User: The target is a protein annotated as thymidylate synthase from an unclassified Sphingomonas, possibly just one domain of it. The binder is a nanobody, and both chains are numbered sequentially.

Target: MLIHRQGEWLSAVIGSQSVMMSTETGNYLSLSRIGSRIWELIAQPISLSALCDRLMQDFDVHPDLCRTEVEAFLQALVKHQAVSLSSAAG

Starting nanobody: QVQLQESGGGLVQPGGSLRLSCAASGRTDGGYVMSWFRQAPGKEREFVATALKIIDSTFYADSVQGRFTVSRDNAKNTVYLQMNSLKPEDTAVYYCAIRGLGSDGNVYDYWGQGTQVTVSS

Co-folded model of the target and the binder:
Amino acid sequence: MLIHRQGEWLSAVIGSQSVMMSTETGNYLSLSRIGSRIWELIAQPISLSALCDRLMQDFDVHPDLCRTEVEAFLQALVKHQAVSLSSAAG
Amino acid sequence: QVQLQESGGGLVQPGGSLRLSCAASGRTDGGYVMSWFRQAPGKEREFVATALKIIDSTFYADSVQGRFTVSRDNAKNTVYLQMNSLKPEDTAVYYCAIRGLGSDGNVYDYWGQGTQVTVSS
């Protein structure tokens, strides 16, 4: 499964968090420090396993908890049309 | 087995506030995500909000954005929903839900019994 950014989004730092704003809808998402790191890491297509490996390098998290929360985070981004998920070809 | 206990529901006037709590007890084999849902009479259950523990991000349904705030107390394994500027259309049974990935690779879904929130003049 590959994770792709989707849509046109602008980002800015407000206080200790990042804010993403869709130029298409005007809606916004507020991201924590780890959420912002996920957004950076998916600037290019990346697999779920590779993303979780990078996050475990950057943060002290249990592998099972990391995967569970990353999946929930990505589903939220899919609902907001910031991310699309594709299966690997072939 | 995981047990979920919601509390904090009640009757409130439009414009009022309520704070819901959901405490999780028991065990799962792995990590899990806690979320709030609601179901109004004659409608399907809908997502309201979630607060991720590790990623520390919050997400809201469009209908509640800016009025509701979700938060966690990780020491108590409890999630809260602060509901401000309540409207009659917020009337529903509010459910706490857990989705967890066990170490055996299975996904587990657990639901609380729900707490009634009624917003009326």

Where is the site?

Expert: It spans target strand residues L29 to L31, loop residues S32, F59, V61 and H62, and helical surfaces including I34, I38 and much of D64 to K79. Every structure and binding outcome here comes from calculation, not experiment.

User: The first step is L52Y, in CDR2. What happens?

Expert: Binder L52 rests against target F73. Tyrosine brings a predicted loss, so the starting design stays. The variant has no reliable pose, though a bulkier ring may fit poorly here.

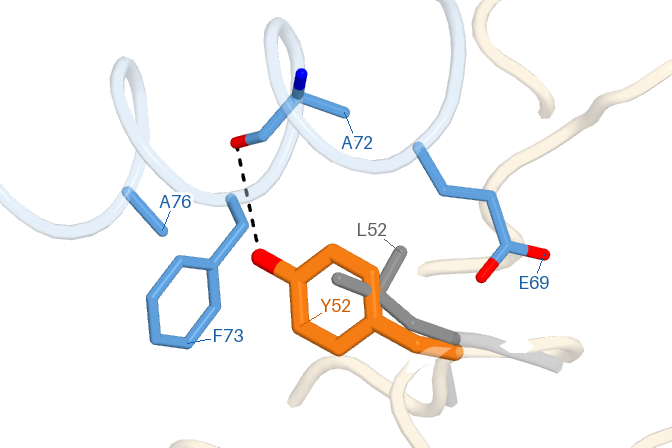
L52Y near target E69, A72, F73 and A76, with the old side chain gray, the new one orange and target residues blue. Throughout, dashed lines are the polar contacts of just the one model drawn; only those that persist from model to model count as bonds in the text.

User: What about I54L/S57R/L101Q/D104S?

Expert: Binder I54 touches target V61, L65 and E69, and its backbone hydrogen-bonds to E69. Binder S57 bonds to target S32 and touches F73. In CDR3, L101 grazes target R67 and T68, while D104 has no lasting contact. Computed binding goes down, and the set is dropped. No dependable pose emerges, and no single substitution can be blamed.

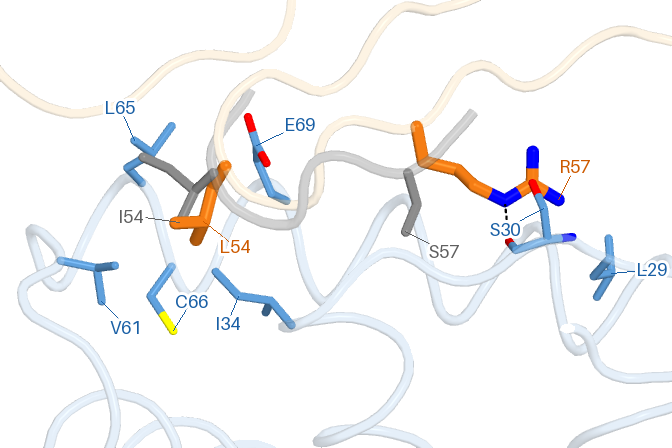
I54L and S57R with target L29, S30, I34, V61, L65 and E69.

User: And L52P?

Expert: This again replaces the leucine lying on target F73. The calculation strongly disfavors it, and leucine stays. Placement is uncertain, but proline probably offers less reach and constrains the CDR2 backbone.

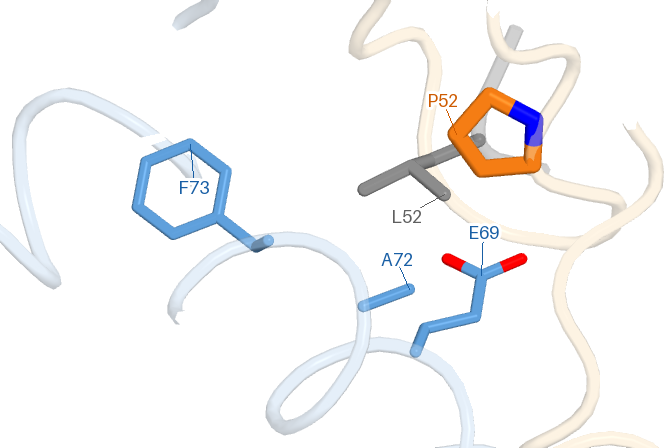
L52P, overlaid on the earlier pose, near target E69, A72 and F73.

User: How does F59A in the binder fare?

Expert: Binder F59 lies against target L29, F73 and A76. Alanine gives a predicted loss and is not kept. The complex is not confidently modelled; presumably a methyl group cannot cover that hydrophobic patch as the ring does.

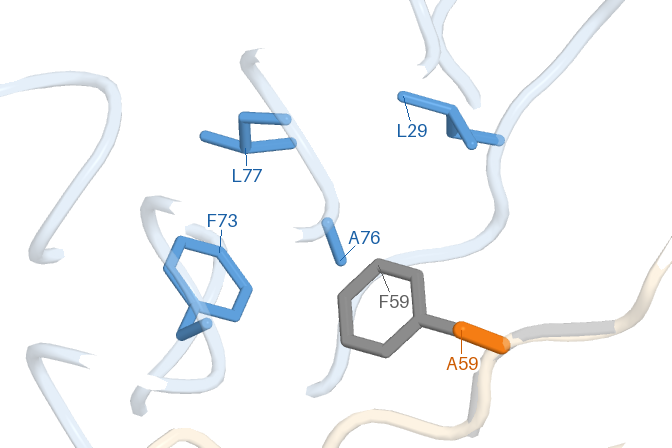
Binder F59A, overlaid on the earlier pose, near target L29, F73, A76 and L77.

User: What does G31R/I55V/R99S/S103I do?

Expert: Binder I55 nestles among target I34, I38, E69, V70 and F73, with backbone hydrogen bonds to S32 and E69. Binder G31 brushes target L65 and T68, R99 brushes T68, and S103 has no stable partner. The set is disfavored by the calculation and discarded. Valine might underfill the pocket, but four changes and an uncertain pose leave the cause open.

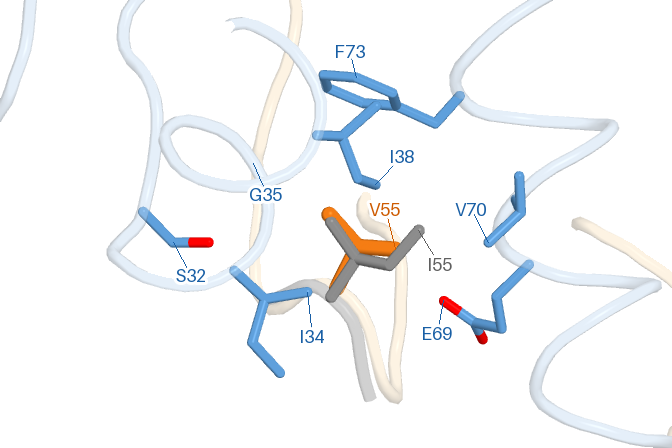
I55V among target S32, I34, I38, E69, V70 and F73.

User: And I55R alone?

Expert: The isoleucine occupies that same largely nonpolar pocket. Computed binding falls, so I55 remains. There is no trustworthy pose, but burying a long, charged side chain there is likely costly.

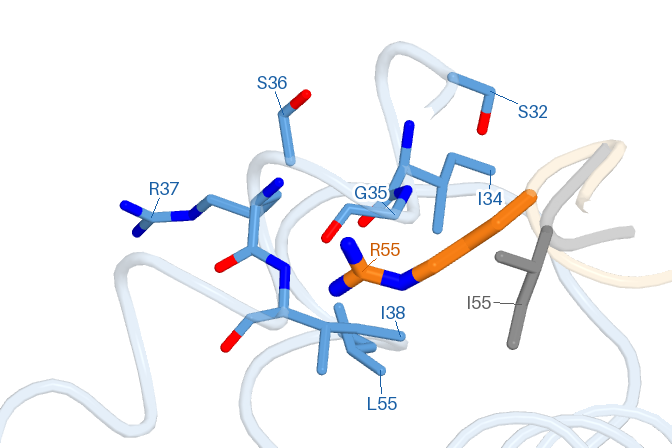
I55R, overlaid on the earlier pose, near target S32, I34, G35 and I38.

User: What about S57Q?

Expert: Binder S57 hydrogen-bonds to target S32 and touches F73. The result is a large predicted gain, making this the best design so far. Glutamine bonds to the backbone of target S30 and S32 and packs against L31 and F73. Its longer, neutral side chain apparently reaches backbone groups that serine cannot.

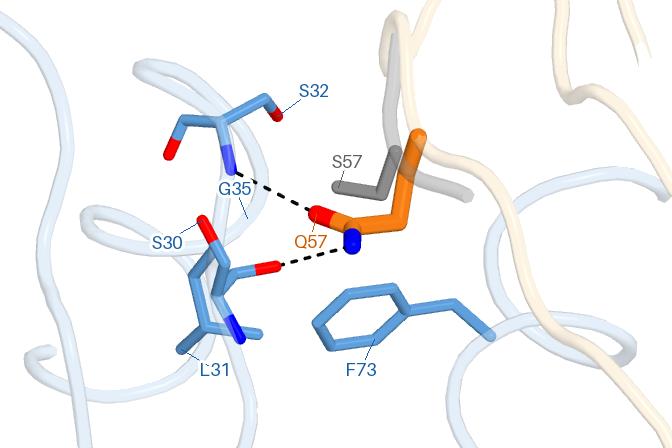
S57Q beside target S30, L31, S32 and F73.

User: From there, what does G31A/I55S/Q57D/F59Y do?

Expert: Binder G31 skims target D64, L65 and T68, I55 fills its pocket, Q57 holds the backbone at target S30 and S32, and binder F59 covers target F73 and A76. Computed binding goes down sharply, and the S57Q design stands. No credible pose results. Serine could leave the pocket empty, and aspartate lacks glutamine's hydrogen-bond donor, but neither effect is isolated.

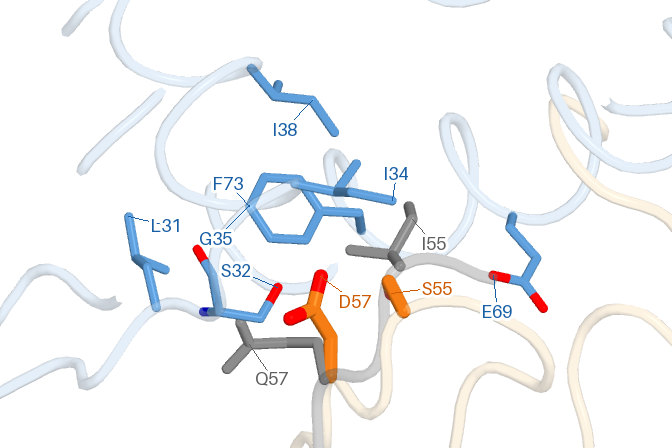
I55S and Q57D, overlaid on the earlier pose, near target L31, S32, I34, E69 and F73.

User: And I54F?

Expert: Binder I54 contacts target V61, L65 and E69. The calculation strongly favors phenylalanine, which joins Q57 in the best design so far. The ring keeps target V61 and L65 and adds I34, F59 and C66, while the backbone bond to E69 persists. It seems to fill a hydrophobic hollow that isoleucine only partly occupies.

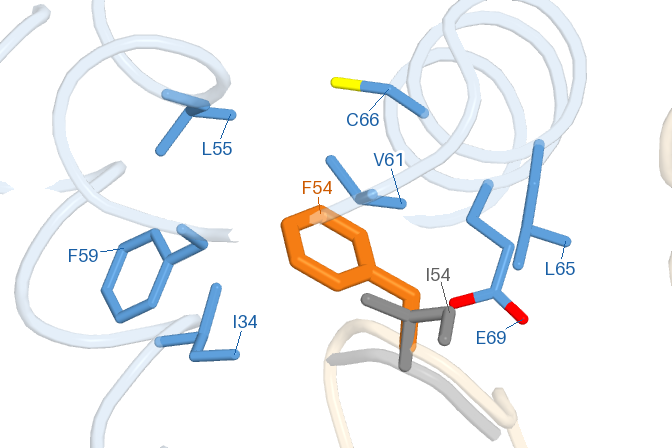
I54F among target I34, F59, V61, L65, C66 and E69.

User: What happens with D29S, in CDR1?

Expert: Binder D29 has no consistent contact with the target. Computed binding is essentially unchanged, and the substitution is not adopted. Serine only grazes target D64, which suggests a peripheral position.

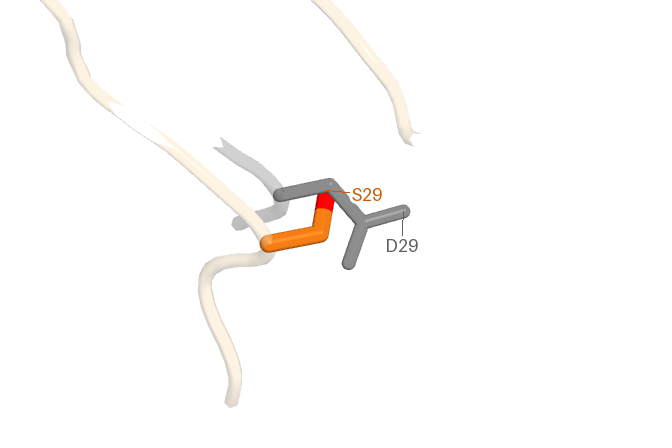
D29S, with no target residue close enough to be drawn.

User: And G105P, in CDR3?

Expert: Binder G105 makes no lasting target contact. The prediction holds about level, so glycine stays at this step. Proline brushes target E71, apparently too lightly to matter.

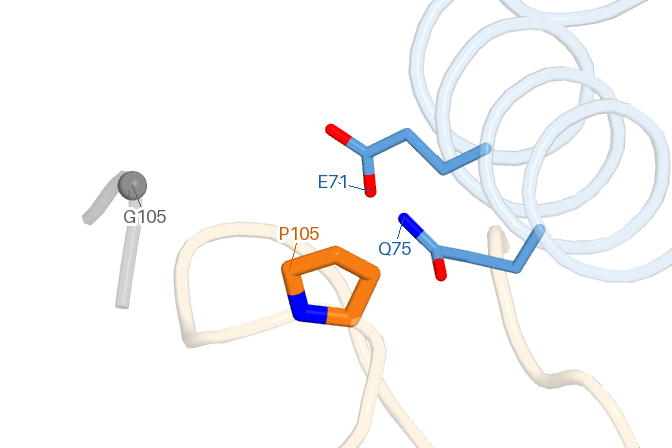
G105P near target E71 and Q75, with the old binder overlaid on the new pose.

User: How about F54Y?

Expert: Binder F54 sits among target I34, F59, V61, L65 and C66. Tyrosine produces a large predicted loss and is set aside. It keeps those neighbors and the backbone bond, and also packs against target E69, while binder L52 loses its contact with E69. These shifts hardly explain so large a drop; one possibility is the cost of burying a hydroxyl in nonpolar surroundings.

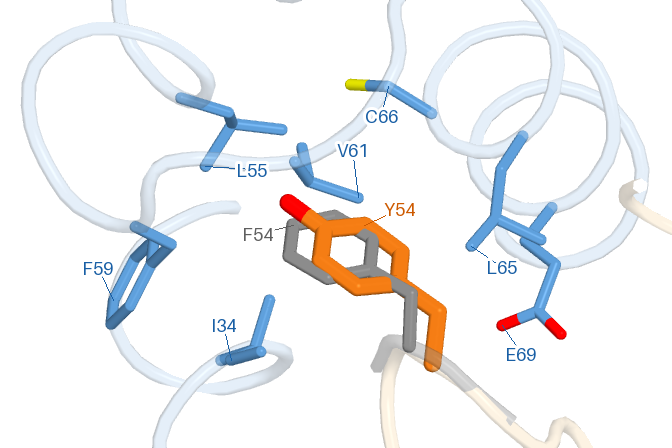
F54Y among target I34, F59, V61, L65, C66 and E69.

User: What does G100L/L101P/G105P/N106G do?

Expert: Binder G100 skims target T68 and L101 leans on R67, while G105 and N106 have no steady partners. Computed binding goes up, and all four enter the best design so far. P101 now packs against target D64, and P105 against E71 and Q75; L100 still only skims T68, and G106 stays free. The unchanged binder R99 gains a salt bridge to target E71 and a hydrogen bond to the T68 backbone. A reshaped CDR3 may position that arginine better. No substitution earns individual credit, and G105P alone makes little difference.

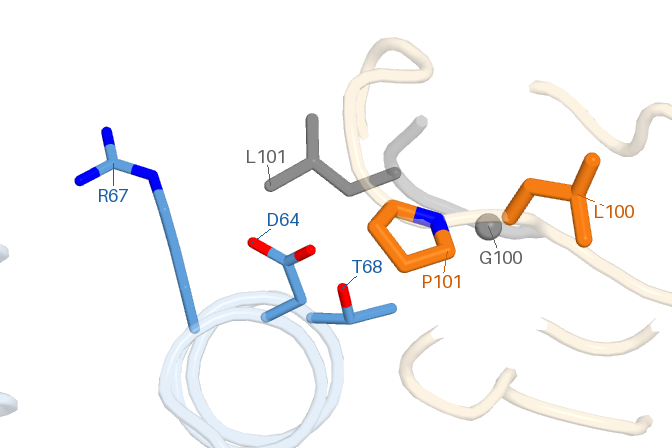
L101P and G100L near target D64, R67 and T68.

User: And V33E/K53L/L100G/P101L?

Expert: Binder V33 touches target T68, E69 and A72, and the K53 backbone bonds to E69. Binder L100 grazes target T68, and P101 meets D64. A steep predicted loss follows, so none is retained. The pose is unresolved. Glutamate could repel target E69, and two CDR3 changes are undone, but their effects cannot be separated.

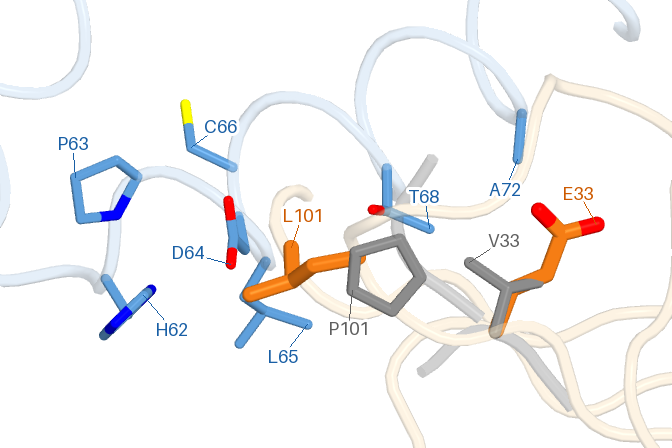
P101L and V33E, overlaid on the earlier pose, near target D64, L65, T68 and A72.

User: What about Y32N/K53R/F54G/S103P?

Expert: Binder Y32 lightly contacts target L65 and E69, and S103 brushes E71. Binder K53 and F54 make backbone bonds to target E69, with F54 filling the hollow. The set is heavily disfavored by the calculation and dropped. No firm pose is predicted. Removing the ring is a plausible cause, though the other substitutions may contribute.

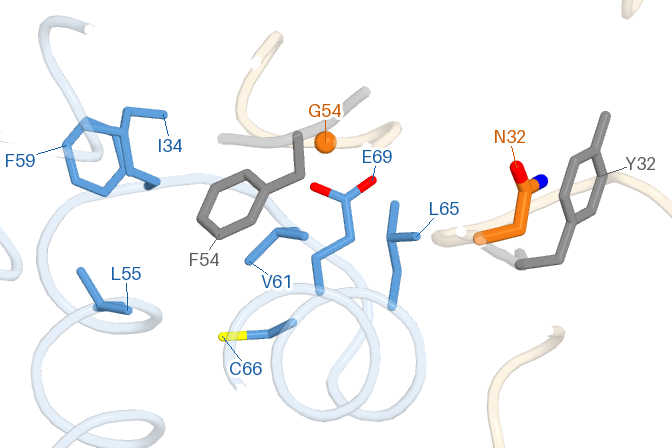
F54G and Y32N, overlaid on the earlier pose, near target I34, F59, V61, L65 and E69.

User: And F54L?

Expert: The binder's ring spans target I34, F59, V61, L65 and C66. With leucine, computed binding goes down, so F54 stays. Leucine touches target V61, L65, C66 and E69 and keeps the backbone bond, but misses I34 and F59. Like isoleucine, it probably leaves part of the hollow unfilled.

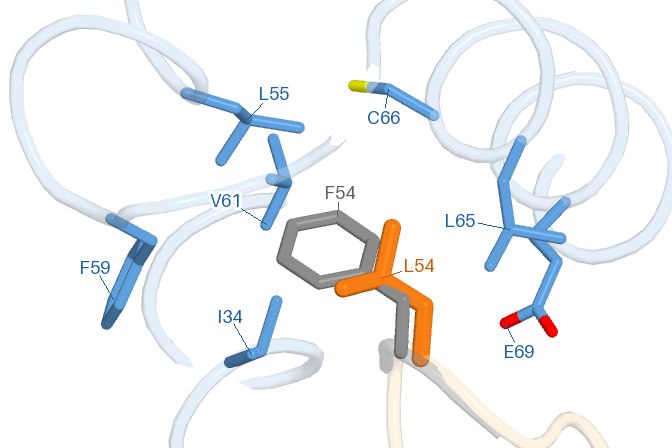
F54L among target I34, F59, V61, L65, C66 and E69.

User: Which design is best overall?

Expert: The one carrying I54F/S57Q/G100L/L101P/G105P/N106G. It shows a large predicted gain over the start, with a confidently modelled interface.

Final nanobody: QVQLQESGGGLVQPGGSLRLSCAASGRTDGGYVMSWFRQAPGKEREFVATALKFIDQTFYADSVQGRFTVSRDNAKNTVYLQMNSLKPEDTAVYYCAIRLPGSDPGVYDYWGQGTQVTVSS

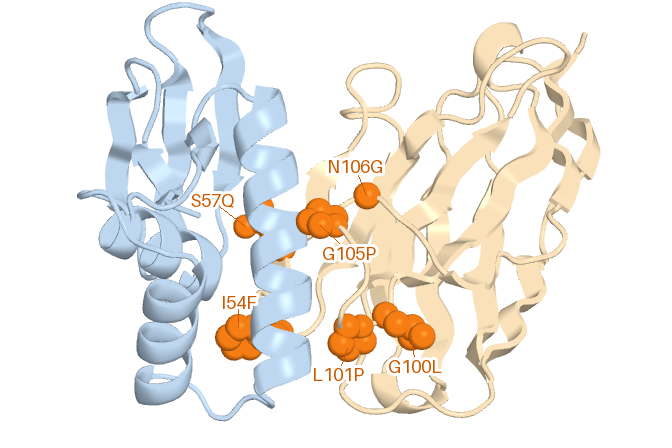
The final complex, with the target pale blue, the binder pale orange and side chains that differ from the start as orange spheres.

User: What does this target want from a binder?

Expert: The predictions favor an interface carried by CDR2. Binder position 54 prefers phenylalanine in the hollow lined by target I34, F59, V61, L65 and C66. Position 55 suits isoleucine, against target I34, I38, V70 and F73. Position 57 prefers glutamine, reaching the backbone of target S30 and S32. Hydrophobic binder L52 and F59 cover target F73, while the backbone of binder residues 53 to 55 bonds to target E69.

Around this core, binder V33 rests on target T68, E69 and A72. The CDR3 with L100, P101, P105 and G106 is favored as a group, with R99 pairing with target E71.

The calculations argue against tyrosine or proline at binder position 52, tyrosine or smaller aliphatic side chains at 54, arginine at 55 and alanine at 59.